# Refining a minibinder against histone H2A

The target was a histone H2A from the spider family Nephilidae, possibly just one domain of the protein. The binding site was a largely helical, hydrophobic surface edged by loops and acidic side chains, and the binder was an 89-residue miniprotein with four helices.

Target sequence: MVKHQKSSNKKSSGSKGRDMLINVQAIHDVLTQTTEVQVQPIASVYLTAILQFITAEVIETALNSKLGQKQESTTLNTDDINKAIQADPDLMRLFNIT

Starting design: MSDLRRFRRLLRRRYPGFYPIIMRIFREIARILLRIILALADGDSDTSDPWAELASLLAGMSPDEEQAFAALGEAAGEFMRERRRRRRQ

This is the structural model for those sequences.
Amino acid sequence: MVKHQKSSNKKSSGSKGRDMLINVQAIHDVLTQTTEVQVQPIASVYLTAILQFITAEVIETALNSKLGQKQESTTLNTDDINKAIQADPDLMRLFNIT
Amino acid sequence: MSDLRRFRRLLRRRYPGFYPIIMRIFREIARILLRIILALADGDSDTSDPWAELASLLAGMSPDEEQAFAALGEAAGEFMRERRRRRRQ
Repeated sequence: MVKHQKSSNKKSSGSKGRDMLINVQAIHDVLTQTTEVQVQPIASVYLTAILQFITAEVIETALNSKLGQKQESTTLNTDDINKAIQADPDLMRLFNIT
Repeated sequence: MSDLRRFRRLLRRRYPGFYPIIMRIFREIARILLRIILALADGDSDTSDPWAELASLLAGMSPDEEQAFAALGEAAGEFMRERRRRRRQ
């Protein structure tokens, strides 16, 4: 019947629908691999949230700029990203690009 | 009103004494992250330099900077949760 708790075992794995936890571990691993400095887990949480926010703002702005022109491709190149930033005064200010 | 503009206004209202420090850290992180994003978009998998800069930034923070970083992270998390809520529509 409940071999049953296979699903139950995967319940813990299924909790991975919480993106923040997965992203935090990836960020923590990258930071600890690229430096010998100890990185506190809470710092990795805060950094992940900040990176997710900035990345989301940039990517969504770039995709919205590209909207309707190349619906087949959702791949962004550097030109797509730079154009989107140049068109957005808030992003220009954030990145300190006059 | 963009989420970024609302985010800056929230930070200024909620943390008026820390706002300059928060924004300095935010811009430093943002500029480093942009180098990573552009490198990845260009197909360059070697992003070790900007990652090392982020780690160094975190390691060198003063107590005031750590507090500002925490405030920034909590606010960013809040906006990401709000964004996910809207997308359920």

Every structure and every verdict on binding here came from computation, not measurement.

At the start, binder helices 2 and 4 covered target L47, I50, F53 and I54, with helix 2 continuing toward target L94 and F95. Helix 1 lay near target D90, and helix 3 reached target T35 and V37. Each mutant was made from the best design so far and compared with it, and its replacements were dropped unless noted. Replacements always refer to the binder.

## The central hydrophobic face

The G73→E mutant was predicted to be a weaker binder than the starting design. Glycine in helix 4 had only grazed target Y46, A49 and I50. Glutamate pressed against them, while binder E74 lost its hydrogen bond to target Y46. A charged, larger side chain probably suited this tight, nonpolar spot poorly.

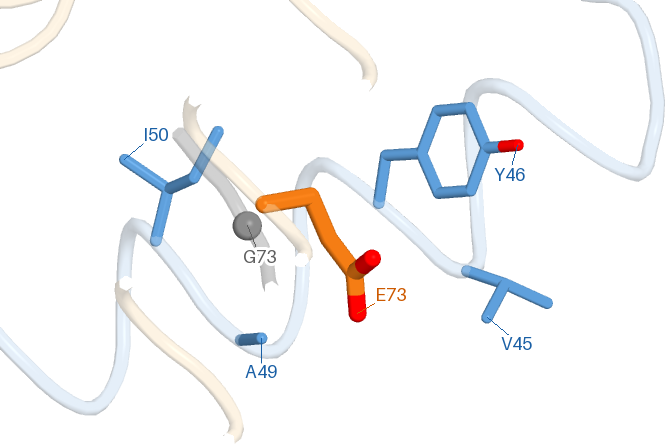
G73→E beside target Y46, A49 and I50, with the old side chain gray, the new one orange and target residues blue. The close-ups each come from a single predicted structure, whose polar contacts are dashed; the text follows the consensus of the predictions, so the two can differ.

The L33→Y replacement increased predicted affinity. Leucine in helix 2 had rested on target L51 and I54, and tyrosine kept those contacts while adding a hydrogen bond to target T55. Its ring and hydroxyl apparently suited a hydrophobic patch with a polar edge. This mutant became the best design so far.

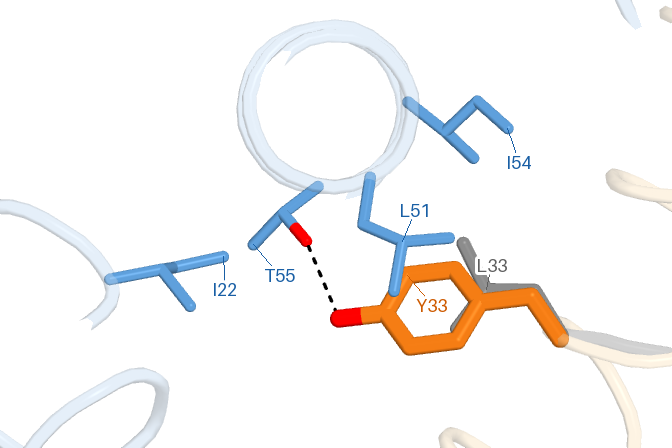
L33→Y with target L51, I54 and T55.

G73→L seemed to strongly disfavor complex formation in the model. The binder shifted, leaving leucine against target A43 and L47 instead of glycine's neighbors, and binder I29 lost target L47 and I50. Since both leucine and glutamate fared poorly, limited room was a likelier problem than charge alone.

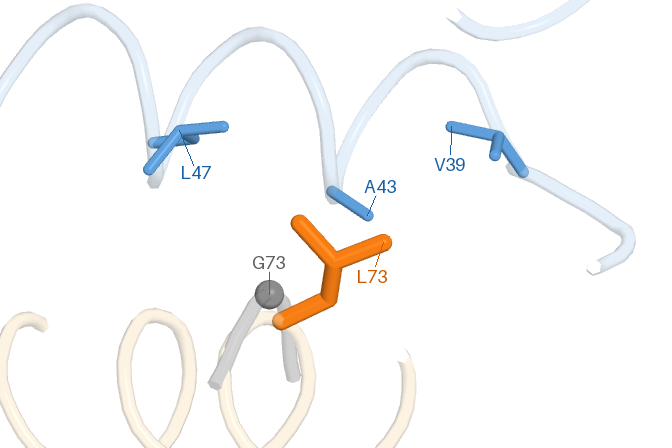
G73→L with target V39, A43 and L47, the old binder laid onto the new pose.

The I29→N mutant was predicted to bind far more weakly. Isoleucine in helix 2 had covered target L47 and I50, whereas with asparagine no reliable binding arrangement emerged. There were no new contacts to interpret, but a polar amide is generally costly to bury among hydrocarbon side chains.

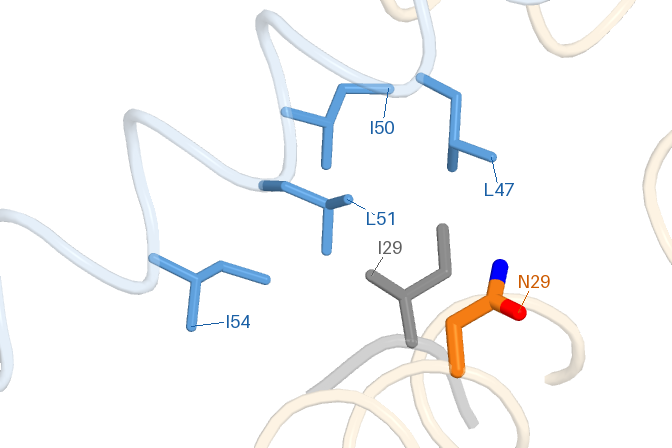
I29→N with target L47, I50, L51 and I54.

In helix 4, L72→K sharply decreased predicted affinity. Lysine touched target I50 just as leucine had, but the hydrogen bond from binder E74 to target Y46 disappeared, as did the contact of binder R27 with target L94. Placing a charge against the hydrophobic face may have been the cost.

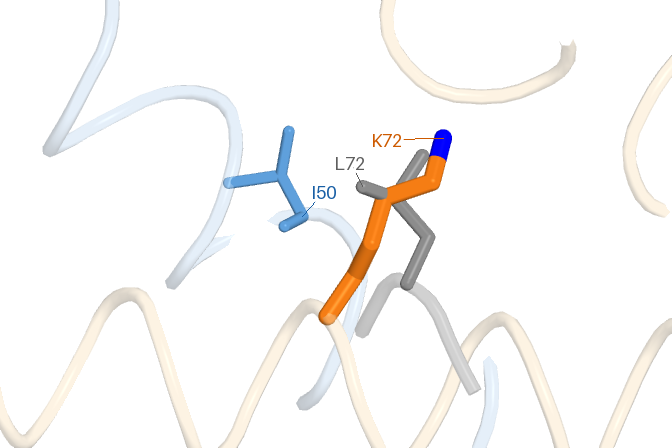
L72→K beside target I50.

## Helix 2 and the surrounding rim

L38→K/R87→E appeared to leave predicted complex formation unaffected. Leucine in helix 2 had touched target T78 and I81; lysine gave up I81 but formed hydrogen bonds with target T78 and N82. In helix 4, glutamate removed the arginine's salt bridge to target E60. Either both positions were tolerant, or a gain offset a loss.

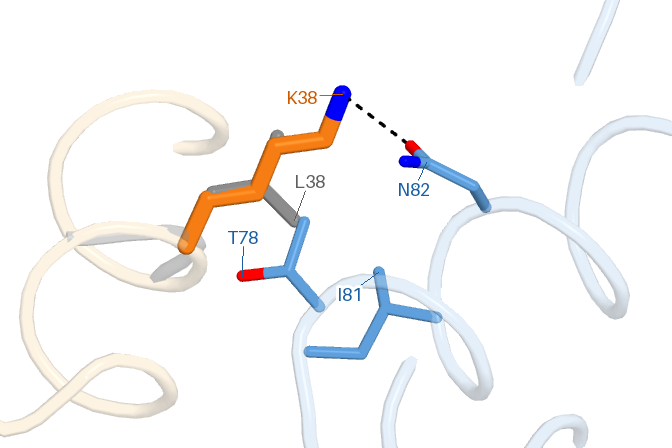
L38→K with target T78, I81 and N82.

The Y33→A/W51→F mutant was expected to be a weaker binder. Alanine kept target I54 but lost target L51 and the hydrogen bond to target T55. In helix 3, phenylalanine retained target I27 and V30 but fell short of target L31, T34 and L51, which tryptophan had reached. Both smaller side chains covered less surface, so neither could be blamed alone.

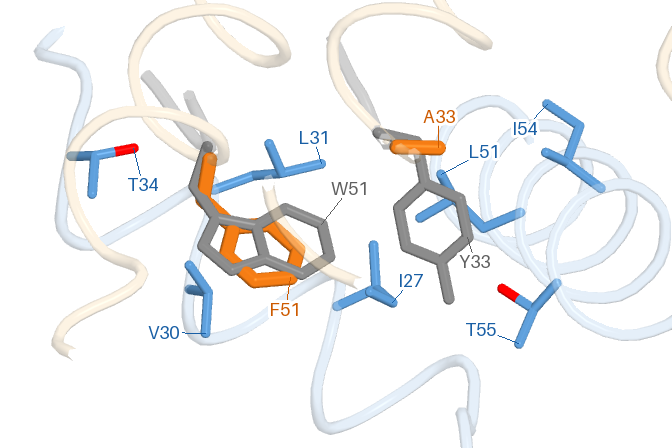
Y33→A/W51→F with target I27, V30, L31, T34, L51, I54 and T55.

L40→F/E74→D did not appreciably alter computed affinity. Position 40 in helix 2 made no lasting target contact with either side chain. In helix 4, the shorter aspartate only brushed target Y46 and lost glutamate's hydrogen bond, suggesting that this bond was dispensable.

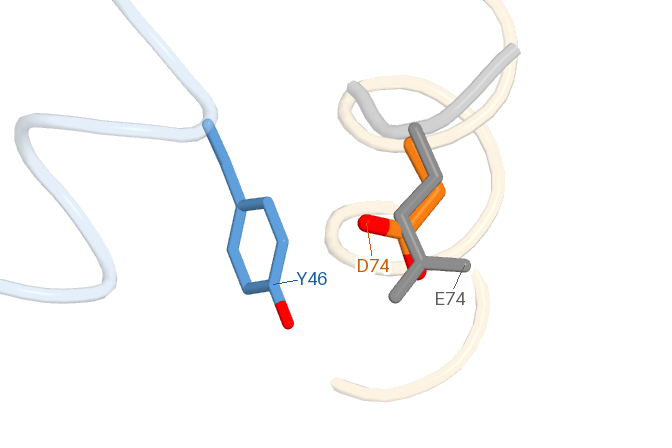
E74→D beside target Y46.

Y33→W/I37→L seemed neutral for modelled complex formation. Like tyrosine, tryptophan lay on target L51 and I54 and hydrogen-bonded to target T55, consistent with a preference for an aromatic hydrogen-bond donor. Position 37 stayed marginal, exchanging a faint contact with target I81 for faint ones with target N9, K10 and T55.

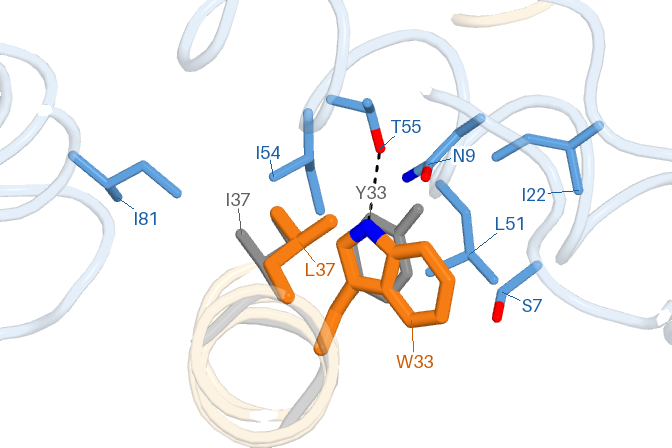
Y33→W/I37→L with target N9, I22, L51, I54, T55 and I81.

## Around target I50, D90 and T78

The L72→Y mutant was predicted to be a much weaker binder. Tyrosine still touched target I50, but binder F26 no longer did. That small change did not fully explain so large a drop. Together with the lysine result, it suggested that the position needed leucine's compact, nonpolar shape.

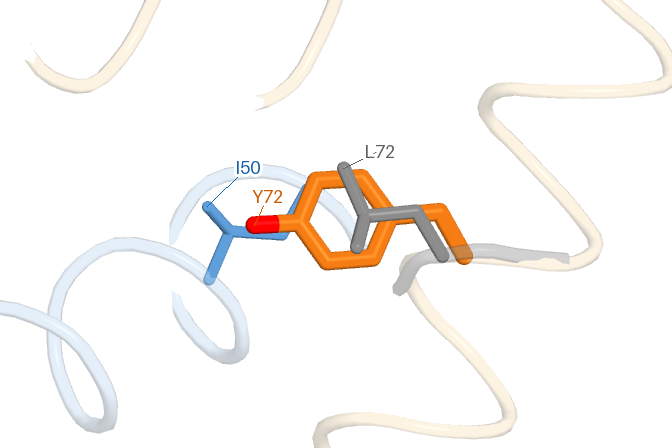
L72→Y beside target I50.

R8→Y/R31→L decreased predicted affinity. Arginine at position 8 in helix 1 had formed a salt bridge with target D90, despite lying near the like-charged target R93. Tyrosine instead leaned on both and hydrogen-bonded to the backbone of target D90. Leucine in helix 2 kept target F95 but lost target N96. The missing salt bridge was a plausible cause, though it was not tested alone.

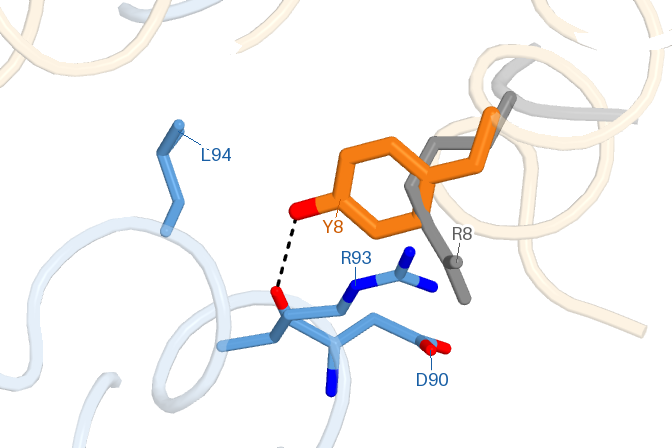
R8→Y with target D90, R93 and L94.

D42→E seemed to make no difference to predicted complex formation. Both acidic side chains touched target T78 from helix 2, so this edge position apparently had room for the extra length.

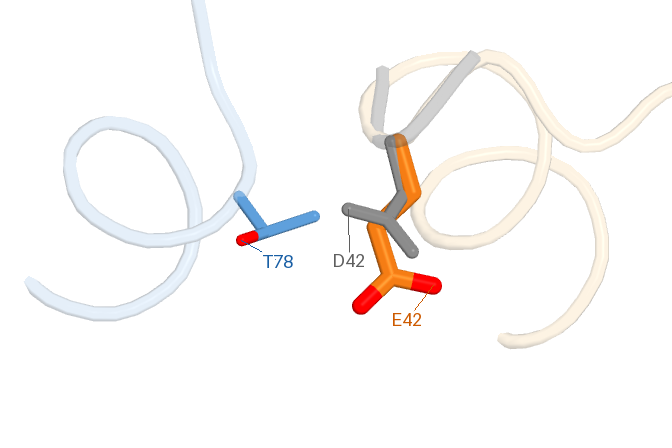
D42→E beside target T78.

The F7→M/F69→H mutant was predicted to bind about equally well. Methionine in helix 1 took over phenylalanine's contact with target F53. Histidine in helix 4 kept target A43, Y46 and L47 but lost target I50. A flexible hydrophobic chain and a smaller ring evidently preserved enough of the fit.

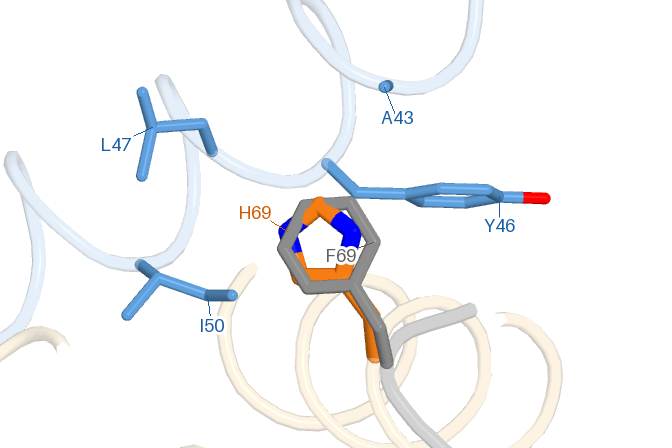
F69→H with target A43, Y46, L47 and I50.

A30→I/L34→Y greatly decreased computed affinity. Both positions in helix 2 kept their partners: target L94 and F95 for position 30, and target I85 and F95 for position 34. Isoleucine added target I54, while tyrosine added target I97 and a hydrogen bond to target N82. However, binder R31 lost target F95 and binder A41 lost target T78, so the combined bulk may have unseated the helix.

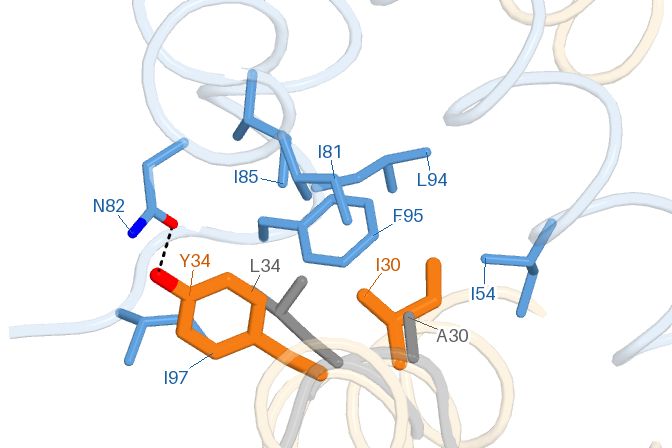
A30→I/L34→Y with target I54, I81, N82, I85, L94, F95 and I97.

## The faces of helices 4, 3 and 2

G73→A/R87→Y appeared to leave modelled complex formation unchanged. Alanine settled against target Y46 and I50, which glycine had only grazed, although binder E74 lost its hold on target Y46. Tyrosine replaced the salt bridge to target E60 with a hydrogen bond. The result fitted the idea that position 73 had room for a methyl group but little more.

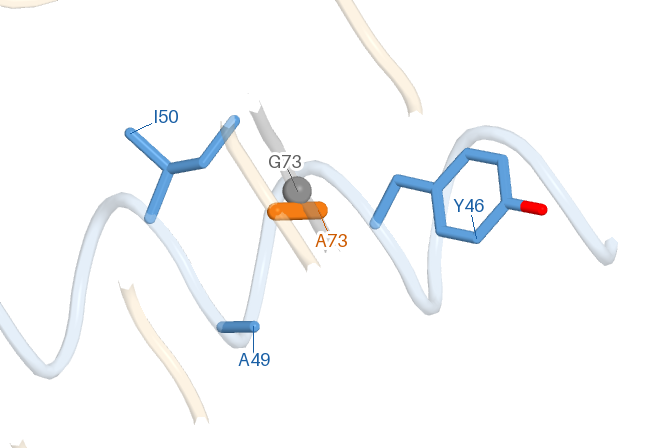
G73→A with target Y46, A49 and I50.

The L54→W/R83→F mutant was predicted to bind far more weakly. Leucine in helix 3 had hardly reached target L31; tryptophan pushed onto target L47 and L51, and binder W51 lost target L51. Phenylalanine in helix 4 gave up the salt bridges to target E57 and E60 and found no lasting partner. Crowding, lost charge pairing or both could have been responsible.

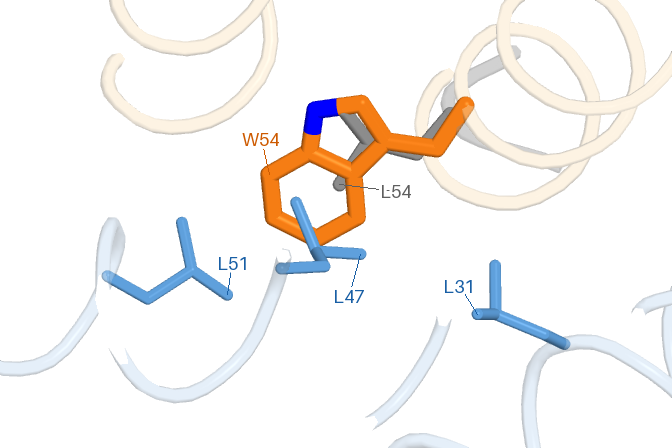
L54→W with target L31, L47 and L51.

S48→R/S56→Y, both in helix 3, increased predicted affinity. Arginine, like serine, only skimmed target T34. Tyrosine lay against target T35 and V37, which serine had scarcely reached, although binder W51 lost target L31 and T34 and binder A55 lost target T35. Covering this loop with a ring was a plausible benefit, but the replacements were never separated. Both were carried forward with Y33 as the best design so far.

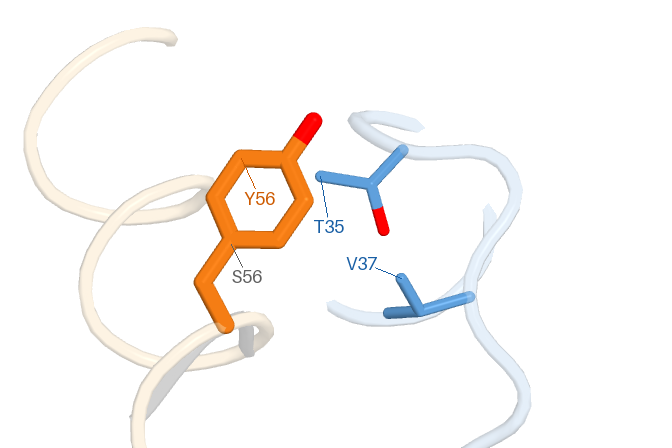
S56→Y with target T35 and V37.

I29→F/I36→V seemed to have no clear effect on predicted complex formation. Phenylalanine kept target L47 but lost target I50, and position 36 stayed clear of the target before and after. Set beside the asparagine mutant, this suggested that hydrophobicity mattered more than exact shape at position 29.

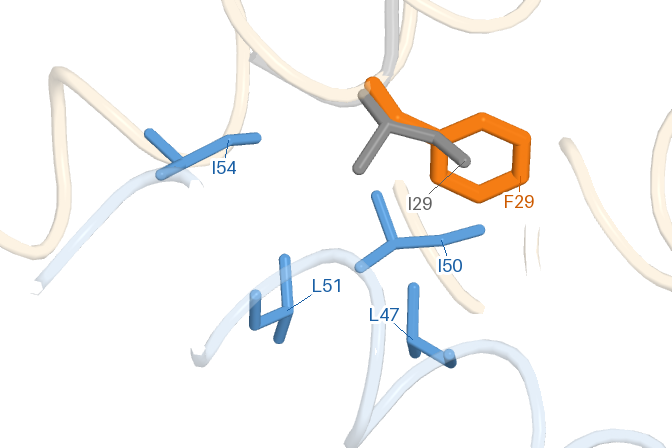
I29→F with target L47, I50, L51 and I54.

The A41→H mutant was expected to be an equally effective binder. Alanine in helix 2 had touched target N77 and T78, whereas histidine made no lasting contact, and binder D42 also lost target T78. These peripheral contacts apparently contributed little.

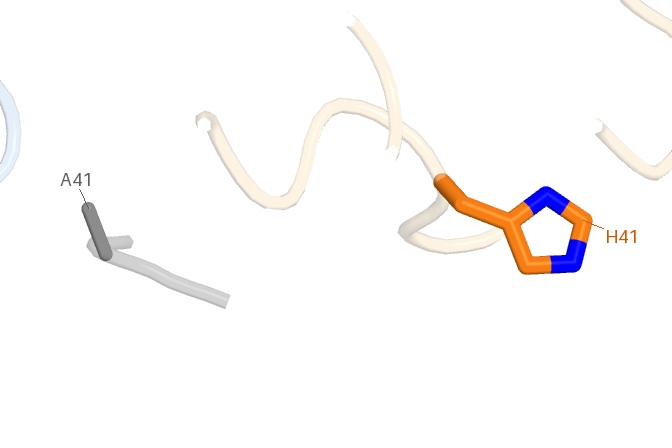
A41→H, with the old binder laid onto the new pose and no target residue close enough to draw.

## The whole interface

The best design overall carried L33→Y/S48→R/S56→Y. It was predicted to bind far better than the starting design, with a confidently modelled interface.

Final design: MSDLRRFRRLLRRRYPGFYPIIMRIFREIARIYLRIILALADGDSDTRDPWAELAYLLAGMSPDEEQAFAALGEAAGEFMRERRRRRRQ

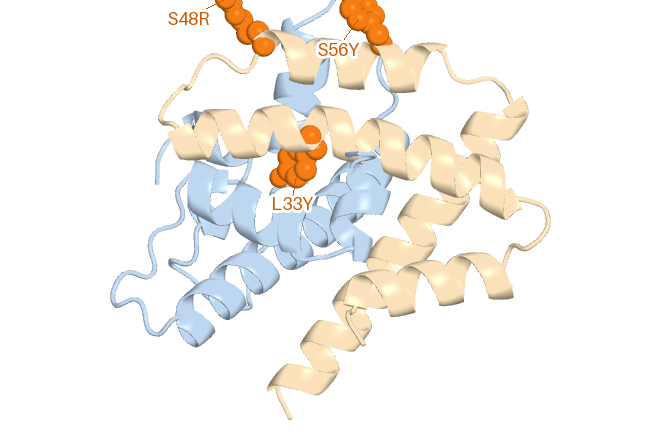
The final complex, with the target pale blue, the binder pale orange and side chains that differ from the start as orange spheres.

The predictions favored close, uncrowded hydrophobic cover of target L47, I50, L51 and I54. On the binder, that meant a hydrophobic residue at 29, leucine at 72, and glycine or alanine at 73. Position 33 did best with an aromatic side chain able to hydrogen-bond to target T55. Tyrosine at 56, over the target's T35 and V37 loop, was favored in combination with arginine at 48.

Paired replacements gave less certain support for keeping binder W51, the modest size of binder A30, L34 and L54, and binder R8 and R83 opposite the target's acidic residues. Binder positions 36, 38, 40, 41, 42, 74 and 87 appeared more forgiving. Above all, the predictions argued against asparagine at 29, lysine or tyrosine at 72, and large side chains at 73, since added contacts did not help when the surrounding fit suffered.